# Minibinder changes against a phage ABA sandwich domain-containing protein

Target sequence, from Bacteroidaceae: MIVEQFVSFETARMLKEAGFDVPCFNQYTERGTIWHCDCPENFNKSQCVTSCPTQDLAARWLREVYNIDVMVDVYNRDYYVCNVYKNKHLMIIRNIVTSSFEKALEDGLREAIKLIKK

Starting binder, 72 residues: MKTKTEIKMEEAEEELEKKKKAHQEVVKKLEDAEENGGDVKKYEKELDEAGRKVLEIFAEIKKIAAELKKEQ

A model of the two together, with the target as the first chain:
Amino acid sequence: MIVEQFVSFETARMLKEAGFDVPCFNQYTERGTIWHCDCPENFNKSQCVTSCPTQDLAARWLREVYNIDVMVDVYNRDYYVCNVYKNKHLMIIRNIVTSSFEKALEDGLREAIKLIKK
Amino acid sequence: MKTKTEIKMEEAEEELEKKKKAHQEVVKKLEDAEENGGDVKKYEKELDEAGRKVLEIFAEIKKIAAELKKEQ
């Protein structure tokens, strides 16, 4: 079954600290449980909960707001790698050897968020 | 016992790590220049050159991986 992939709890908290404010249908509770809401909201305004975007929405926010591109590519026949660009300059090269595209993307998202200076 | 192609892969992976380290050094120089008002454009050019070298090794590894698949 093909389903949308959400960022992990750790990544969601990193996004919140970095100022992620895009309305989402899902949130993480304080205990890391996903809760679905009928209307999209910026749950990061609350002290108690954290917005739970899809990986795609998080990547788009990084791209549109900070000009950070998170790029998953095929490493060899069985694995993926993730590279992170800022302002079209290759900043981060990850040695993530995983058969899961979504795991490679998640690692890249966490590294990309670290490029955001406050 | 390693095949000729397996040896090529090991050598390419070693070269990849060397180029990644060189790339990371330029990343540090760029970050320092941005923070301290240095010559950002100079280090952006150096970063692009170092990044290109890493991507060239990735492309070589993809070719070697395809060759390994044919041998099996």

The site centres on a target strand carrying His89, Leu90, Met91 and Ile93. Binder helix 1 meets it through His23 and Val27, and helix 2 through Glu44, Asp48, Val54, Leu55 and Phe58. Further along, binder Lys62 forms a salt bridge with target Asp73.

All structures and binding changes here are computed, and none is confirmed by measurement. Each variant is built on, and compared with, the running best.

## Glu34Asp and Leu55Ala

With Glu34Asp and Leu55Ala, the complex is predicted to form about as readily as before. Position 34 on helix 1 makes no steady contact with either acid. Ala55 loses the leucine's packing on target Leu90, while binder Leu16 and Phe58 pick up target Tyr75 and Val81, perhaps compensating. The starting design stays.

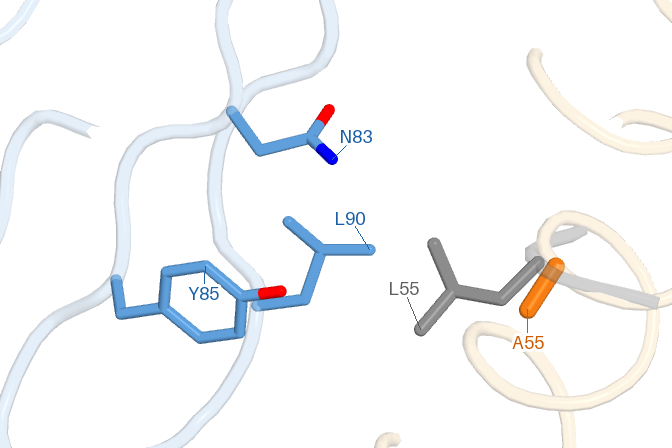
Leu55Ala near target Asn83, Tyr85 and Leu90, with the old side chain gray, the new one orange and target residues blue. Throughout, dashed lines are the polar contacts of just the one model drawn; only those that persist from model to model count as bonds in the text.

## Leu47Glu

Next is Leu47Glu, which gives a looser predicted binder than the running best. Leu47 on helix 2 only grazes target His89, Leu90 and Met91, yet glutamate leaves no reliable docked structure. A charge may be costly beside this largely nonpolar patch, so leucine stays.

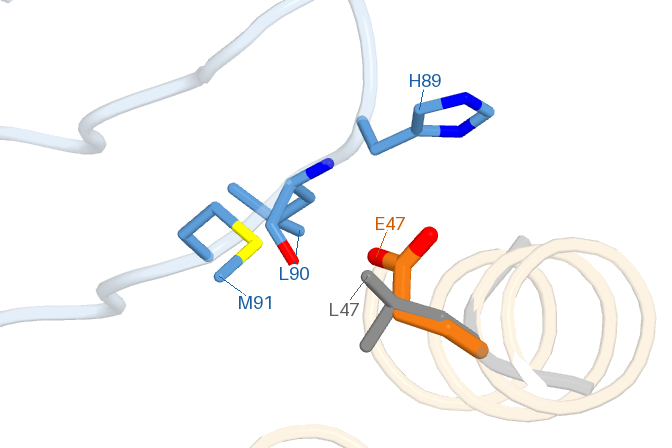
Leu47Glu laid onto the earlier design's pose, beside target His89, Leu90 and Met91.

## Leu47Phe

For Leu47Phe, the computed outcome is a loss. Again the binder cannot be placed with confidence. Phenylalanine is hydrophobic, so charge cannot be the whole story here, and leucine's size and shape probably matter too. The change is dropped.

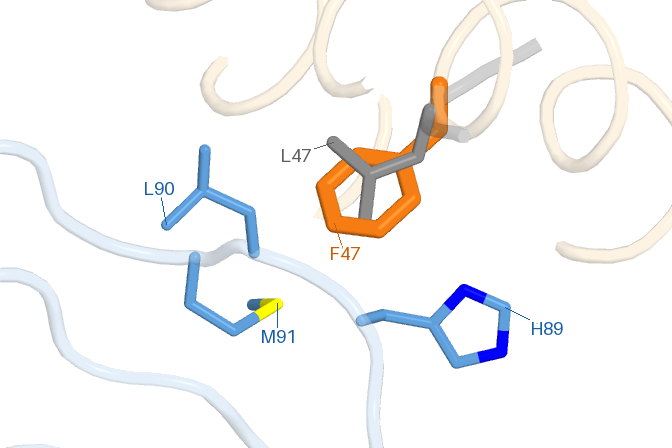
Leu47Phe beside target His89, Leu90 and Met91.

## Glu35Trp and Gly51Ala

With Glu35Trp and Gly51Ala in place, the binder is expected to bind far better. Gly51 on helix 2 hardly reaches target Leu90, whereas alanine packs against it, as binder Leu47 now does too. Position 35 on helix 1 has no steady contact before or after. Binder Lys62 trades its salt bridge for a hydrogen bond to the target's Tyr75 backbone, while binder His23 and Phe58 stop packing on Leu90 and Tyr75, respectively.

Alanine's methyl plausibly fills a gap, and alanine suits a helix better than glycine, but neither change is tested alone. Both carry forward.

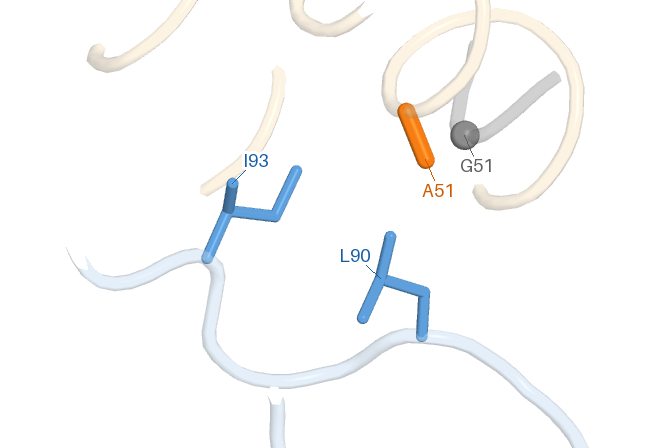
Gly51Ala beside target Leu90 and Ile93.

## Leu55Ala and Lys62Arg

If the binder takes Leu55Ala and Lys62Arg, the complex is predicted to form far less readily. Ala55 gives up target Leu90, and Arg62, though still positive, does not keep the hydrogen bond to target Tyr75. Binder Phe58 regains Tyr75, apparently without making up the difference. Either change could be responsible, and neither is kept.

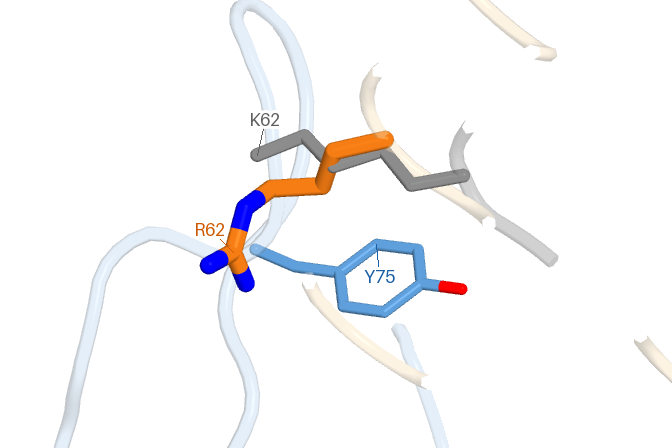
Lys62Arg near target Tyr75.

## Leu55Ala and Phe58Leu

Pairing Leu55Ala with Phe58Leu yields a looser binder in the model. Ala55 again falls short of target Leu90, and Leu58 only brushes target Ile93, where phenylalanine packs. Shrinking both helix 2 side chains probably leaves these hydrophobic residues less well covered. The running best stands.

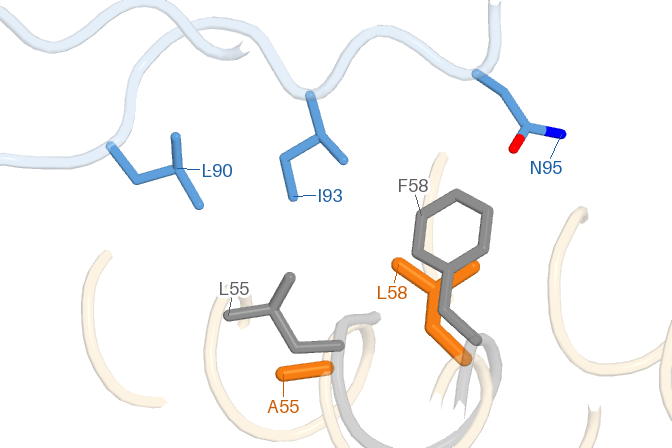
Phe58Leu and Leu55Ala with target Leu90, Ile93 and Asn95.

## Glu31Tyr and Lys62Val

The predicted result of Glu31Tyr with Lys62Val is a loss. Glu31 on helix 1 skims target Met91 and Leu115, and tyrosine packs on Leu115. Valine, however, has no side-chain donor to replace Lys62's hydrogen bond. Binder Leu30 also loses target Met91, and binder Leu47 loses target Leu90. The two effects cannot be separated, and both changes are dropped.

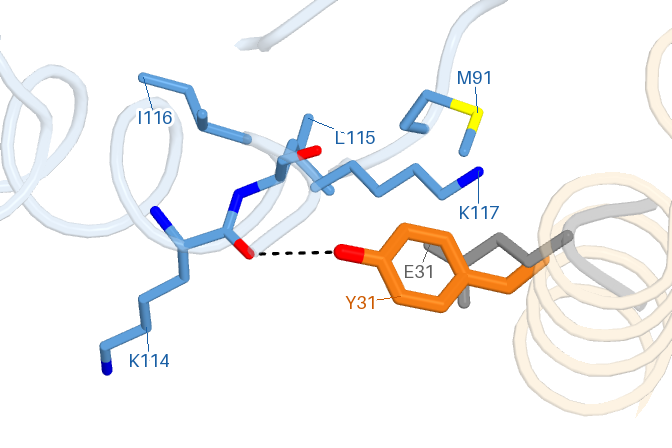
Glu31Tyr near target Met91, Lys114, Leu115, Ile116 and Lys117.

## Phe58Tyr

With Phe58Tyr, the binder is expected to bind about the same. Either ring packs on target Ile93, and the added hydroxyl finds no steady hydrogen-bond partner. The ring seems to do the work, and phenylalanine stays.

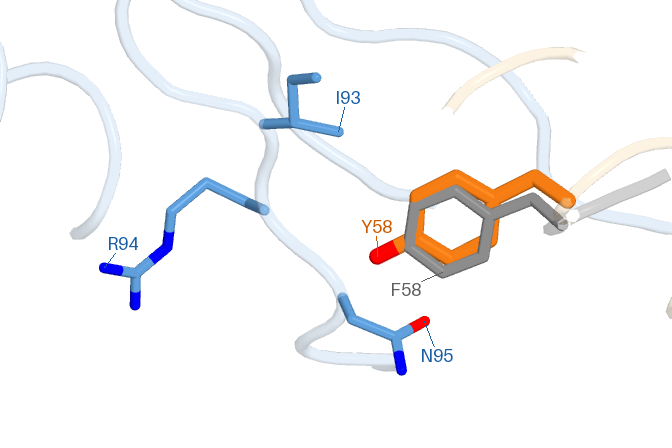
Phe58Tyr beside target Ile93, Arg94 and Asn95.

## Gln24Arg and Leu47Phe

Given Gln24Arg and Leu47Phe, the complex is predicted to form far less readily. In the running best, Gln24 on helix 1 lightly touches target Met91, and Leu47 packs on target His89 and Leu90. The variant has no trustworthy pose. This echoes Leu47Phe alone, leaving arginine's share unknown. Neither is retained.

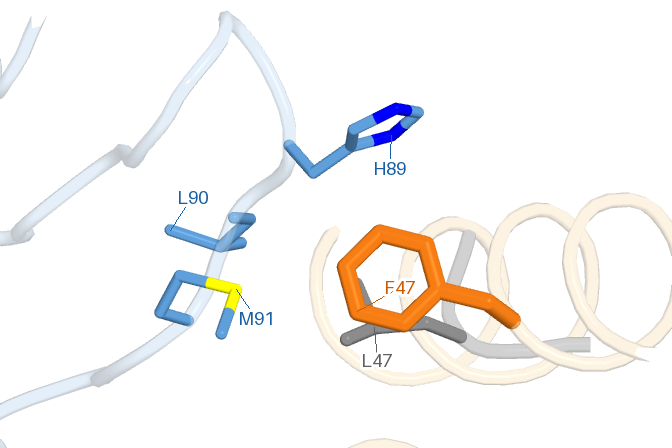
Leu47Phe with target His89, Leu90 and Met91.

## Glu31Leu

Glu31Leu gives a tighter predicted binder than the running best. Leucine packs on both target Met91 and Leu115, which glutamate only skims, and binder Trp35 now reaches Leu115 too. Replacing a charge with a compact hydrophobe likely suits these two nonpolar neighbours. The gain comes even though binder Leu30 loses Met91, Leu47 loses Leu90 and Lys62 loses its hydrogen bond. Leu31 carries forward.

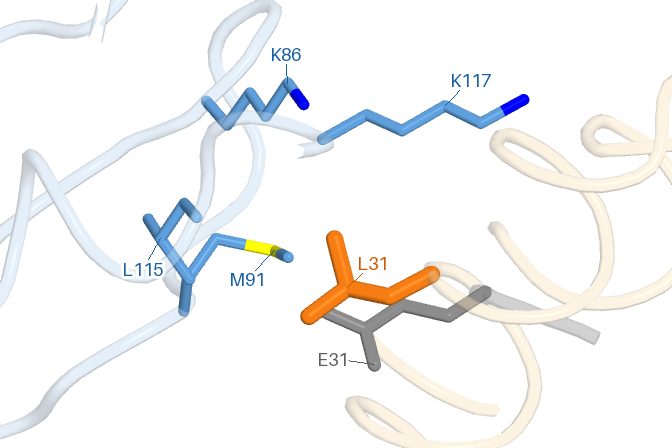
Glu31Leu among target Lys86, Met91, Leu115 and Lys117.

## Glu34Phe

For Glu34Phe, the computed outcome is a large loss. In the current running best, Glu34 forms a salt bridge with target Lys86. Phenylalanine packs against that lysine but cannot pair with its charge, which probably explains the drop. Binder Trp35 also moves from target Leu115 to Lys118. Glutamate stays.

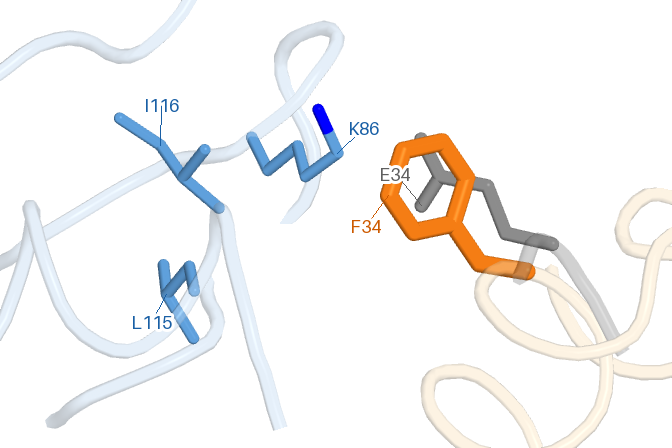
Glu34Phe near target Lys86, Leu115 and Ile116.

## Val54Ile and Leu55Ile

With Val54Ile and Leu55Ile, the binder is expected to bind worse. Ile54 packs on target Ile93 just as valine does, but Ile55 makes only glancing contact with target Leu90. Isoleucine branches closer to the backbone than leucine, which may spoil its reach, though the change at 54 could also contribute. Both are set aside.

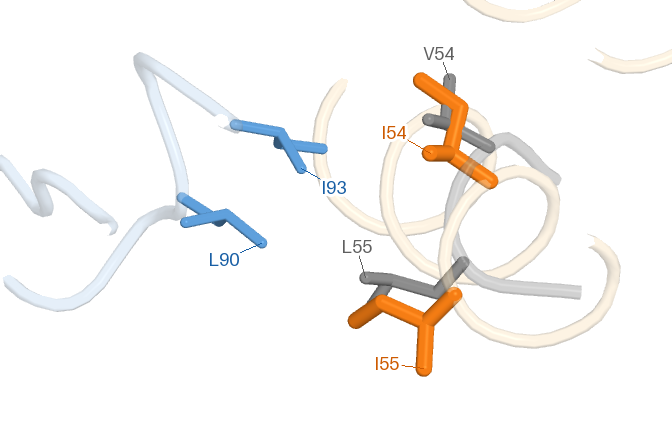
Leu55Ile and Val54Ile beside target Leu90 and Ile93.

## Ile57Val and Phe58Tyr

If the binder takes Ile57Val and Phe58Tyr, the complex is predicted to form about as readily. Position 57 on helix 2 has no steady target contact either way, and Tyr58 keeps phenylalanine's packing on target Ile93 and Arg94. The two rings again look interchangeable, and the running best is unchanged.

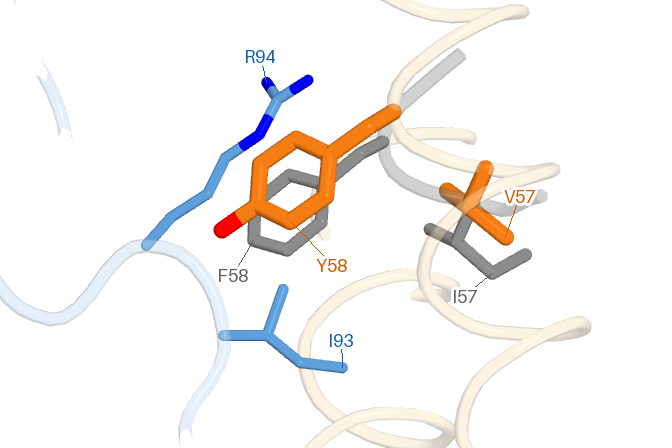
Phe58Tyr and Ile57Val with target Ile93 and Arg94.

## Lys21Ala

Lys21Ala produces about as tight a binder as the running best in the model. Neither side chain at this helix 1 position holds a target contact. Binder Gln24 gains a hydrogen bond to the backbone of target Met91, without evident benefit. The change is not adopted.

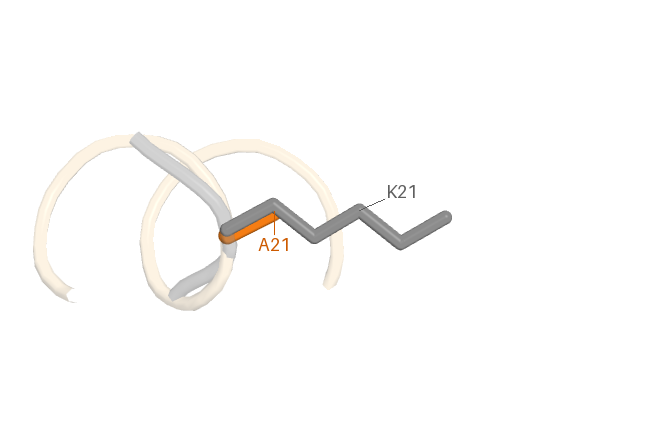
Lys21Ala, with no target residue close enough to draw.

## Leu31Phe and Glu34Asp

The predicted outcome for Leu31Phe with Glu34Asp is a large loss. The binder shifts on the target, Phe31 keeps none of leucine's packing on target Met91 and Leu115, and binder Trp35 loses Leu115. Asp34 pairs with target Lys117 instead of Lys86. The ring may be too bulky, the acid too short, or both. Leu31 and Glu34 stay.

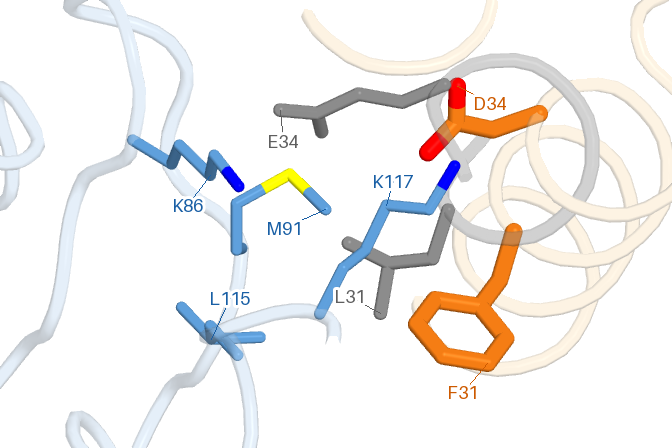
Leu31Phe and Glu34Asp among target Lys86, Met91, Leu115 and Lys117.

## Glu34Met and Leu47Met

With Glu34Met and Leu47Met, the binder is expected to bind far worse. Met34 replaces the salt bridge to target Lys86 with packing. Met47 keeps target His89 but swaps Met91 for Leu90, while binder Leu30 picks up Met91. Losing the charge pair fits the Glu34Phe result, although Met47 may share the cost. Neither carries forward.

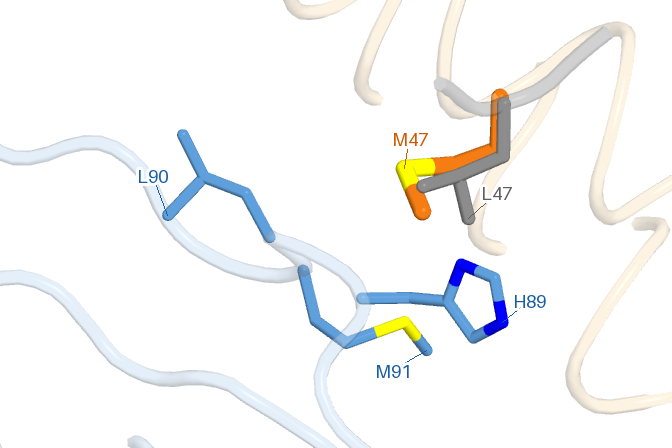
Leu47Met beside target His89, Leu90 and Met91.

## Val26Ala and Glu60Lys

Given Val26Ala and Glu60Lys, the complex is predicted to form more readily. Neither position 26 on helix 1 nor 60 on helix 2 has a steady target contact, before or after. Binder Leu30 regains target Met91, and Trp35 loses target Leu115. These contacts do not clearly explain the gain, which might come from the binder's own packing or charge. Both changes are kept.

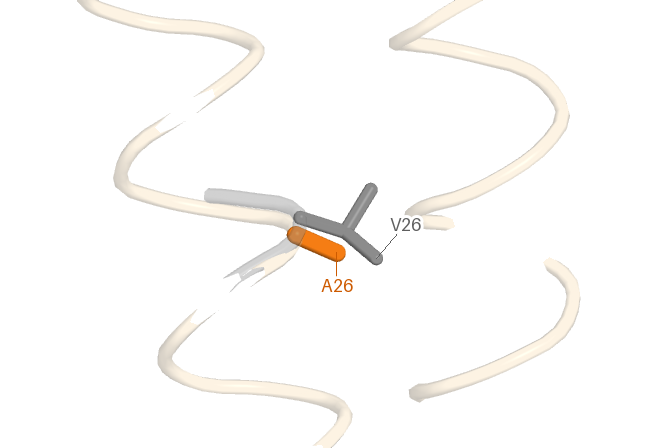
Val26Ala, with no target residue near enough to show.

## Leu31Lys

Leu31Lys makes a far looser predicted binder than the running best. Lysine abandons target Met91 and Leu115 and only brushes target Lys117. Binder Glu34 loses its salt bridge, and Trp35 loses both its packing and its backbone hydrogen bond to Lys117, although Lys62 regains its bond to target Tyr75. A positive charge probably fits poorly in a nonpolar spot flanked by target lysines. Leucine stays.

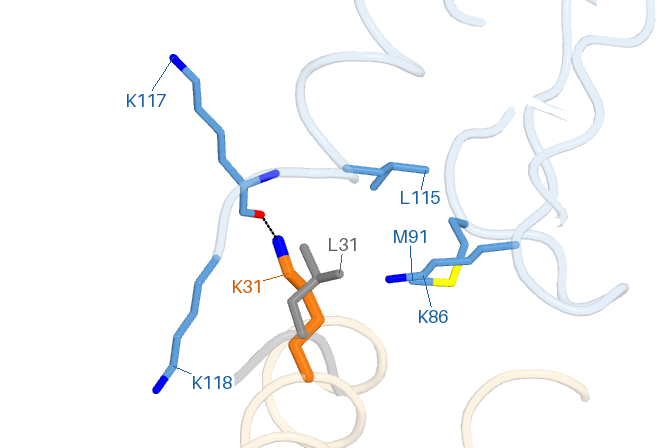
Leu31Lys among target Lys86, Met91, Leu115, Lys117 and Lys118.

## Leu47Phe and Asp48Gln

For Leu47Phe with Asp48Gln, the computed outcome is a large loss. In the running best, Leu47 packs on target His89 and Met91, and Asp48 hydrogen-bonds to His89. The variant gives no dependable pose, like every other containing Phe47, so glutamine cannot be judged separately. Both are dropped.

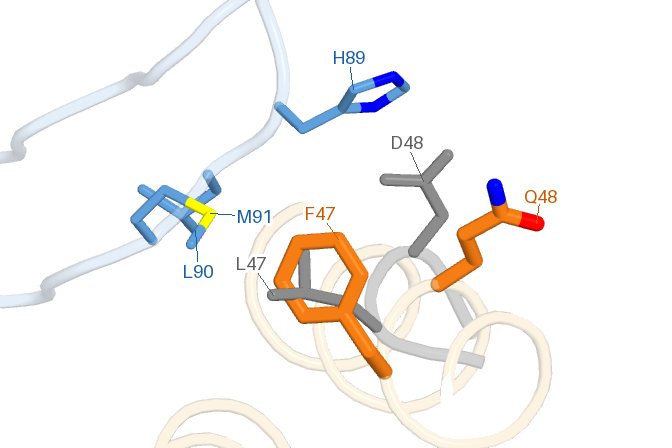
Leu47Phe and Asp48Gln beside target His89, Leu90 and Met91.

## The resulting design

The best design overall combines Val26Ala, Glu31Leu, Glu35Trp, Gly51Ala and Glu60Lys. It is predicted to bind far better than the start, with a confidently modelled interface.

Final sequence: MKTKTEIKMEEAEEELEKKKKAHQEAVKKLLDAEWNGGDVKKYEKELDEAARKVLEIFAKIKKIAAELKKEQ

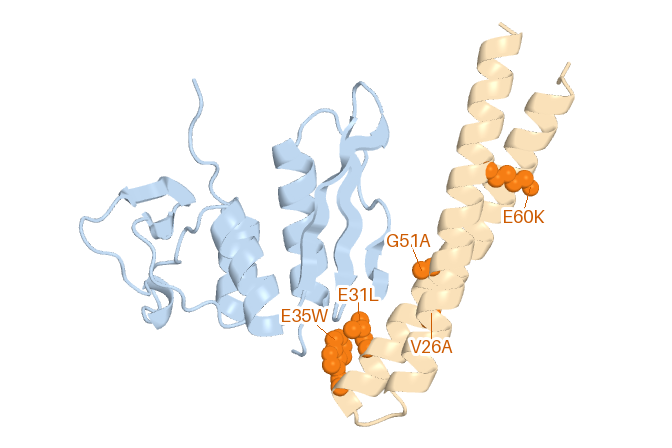
The whole final complex, with the target pale blue, the binder pale orange and side chains that differ from the start as orange spheres.

## What this target wants from a binder

The predictions favor closely fitted hydrophobic side chains along the target strand. On binder helix 2, that means Leu47 against His89 and Met91, Ala51 and Leu55 against Leu90, and Val54 plus phenylalanine or tyrosine at 58 against Ile93. On helix 1, Val27 and Leu30 cover Met91, and Leu31 spans Met91 and Leu115. Binder Trp35 lies on target Ile116 and Lys117, though its benefit, like that of Ala51, Ala26 and Lys60, is only seen in a pair.

Among polar contacts, the predictions favor keeping binder Glu34 opposite target Lys86 once that salt bridge has formed. Hydrogen bonds from binder His23 to the Leu90 backbone and from Asp48 to His89 are present at both start and finish, but neither is tested alone.

The clearest things to avoid are a charge at binder position 31, glutamate or phenylalanine at 47, and a nonpolar replacement for Glu34. With less certainty, the predictions also disfavor a ring at 31 and shrinking or reshaping Leu55, although Ala55 is tolerated in the starting background alongside Asp34.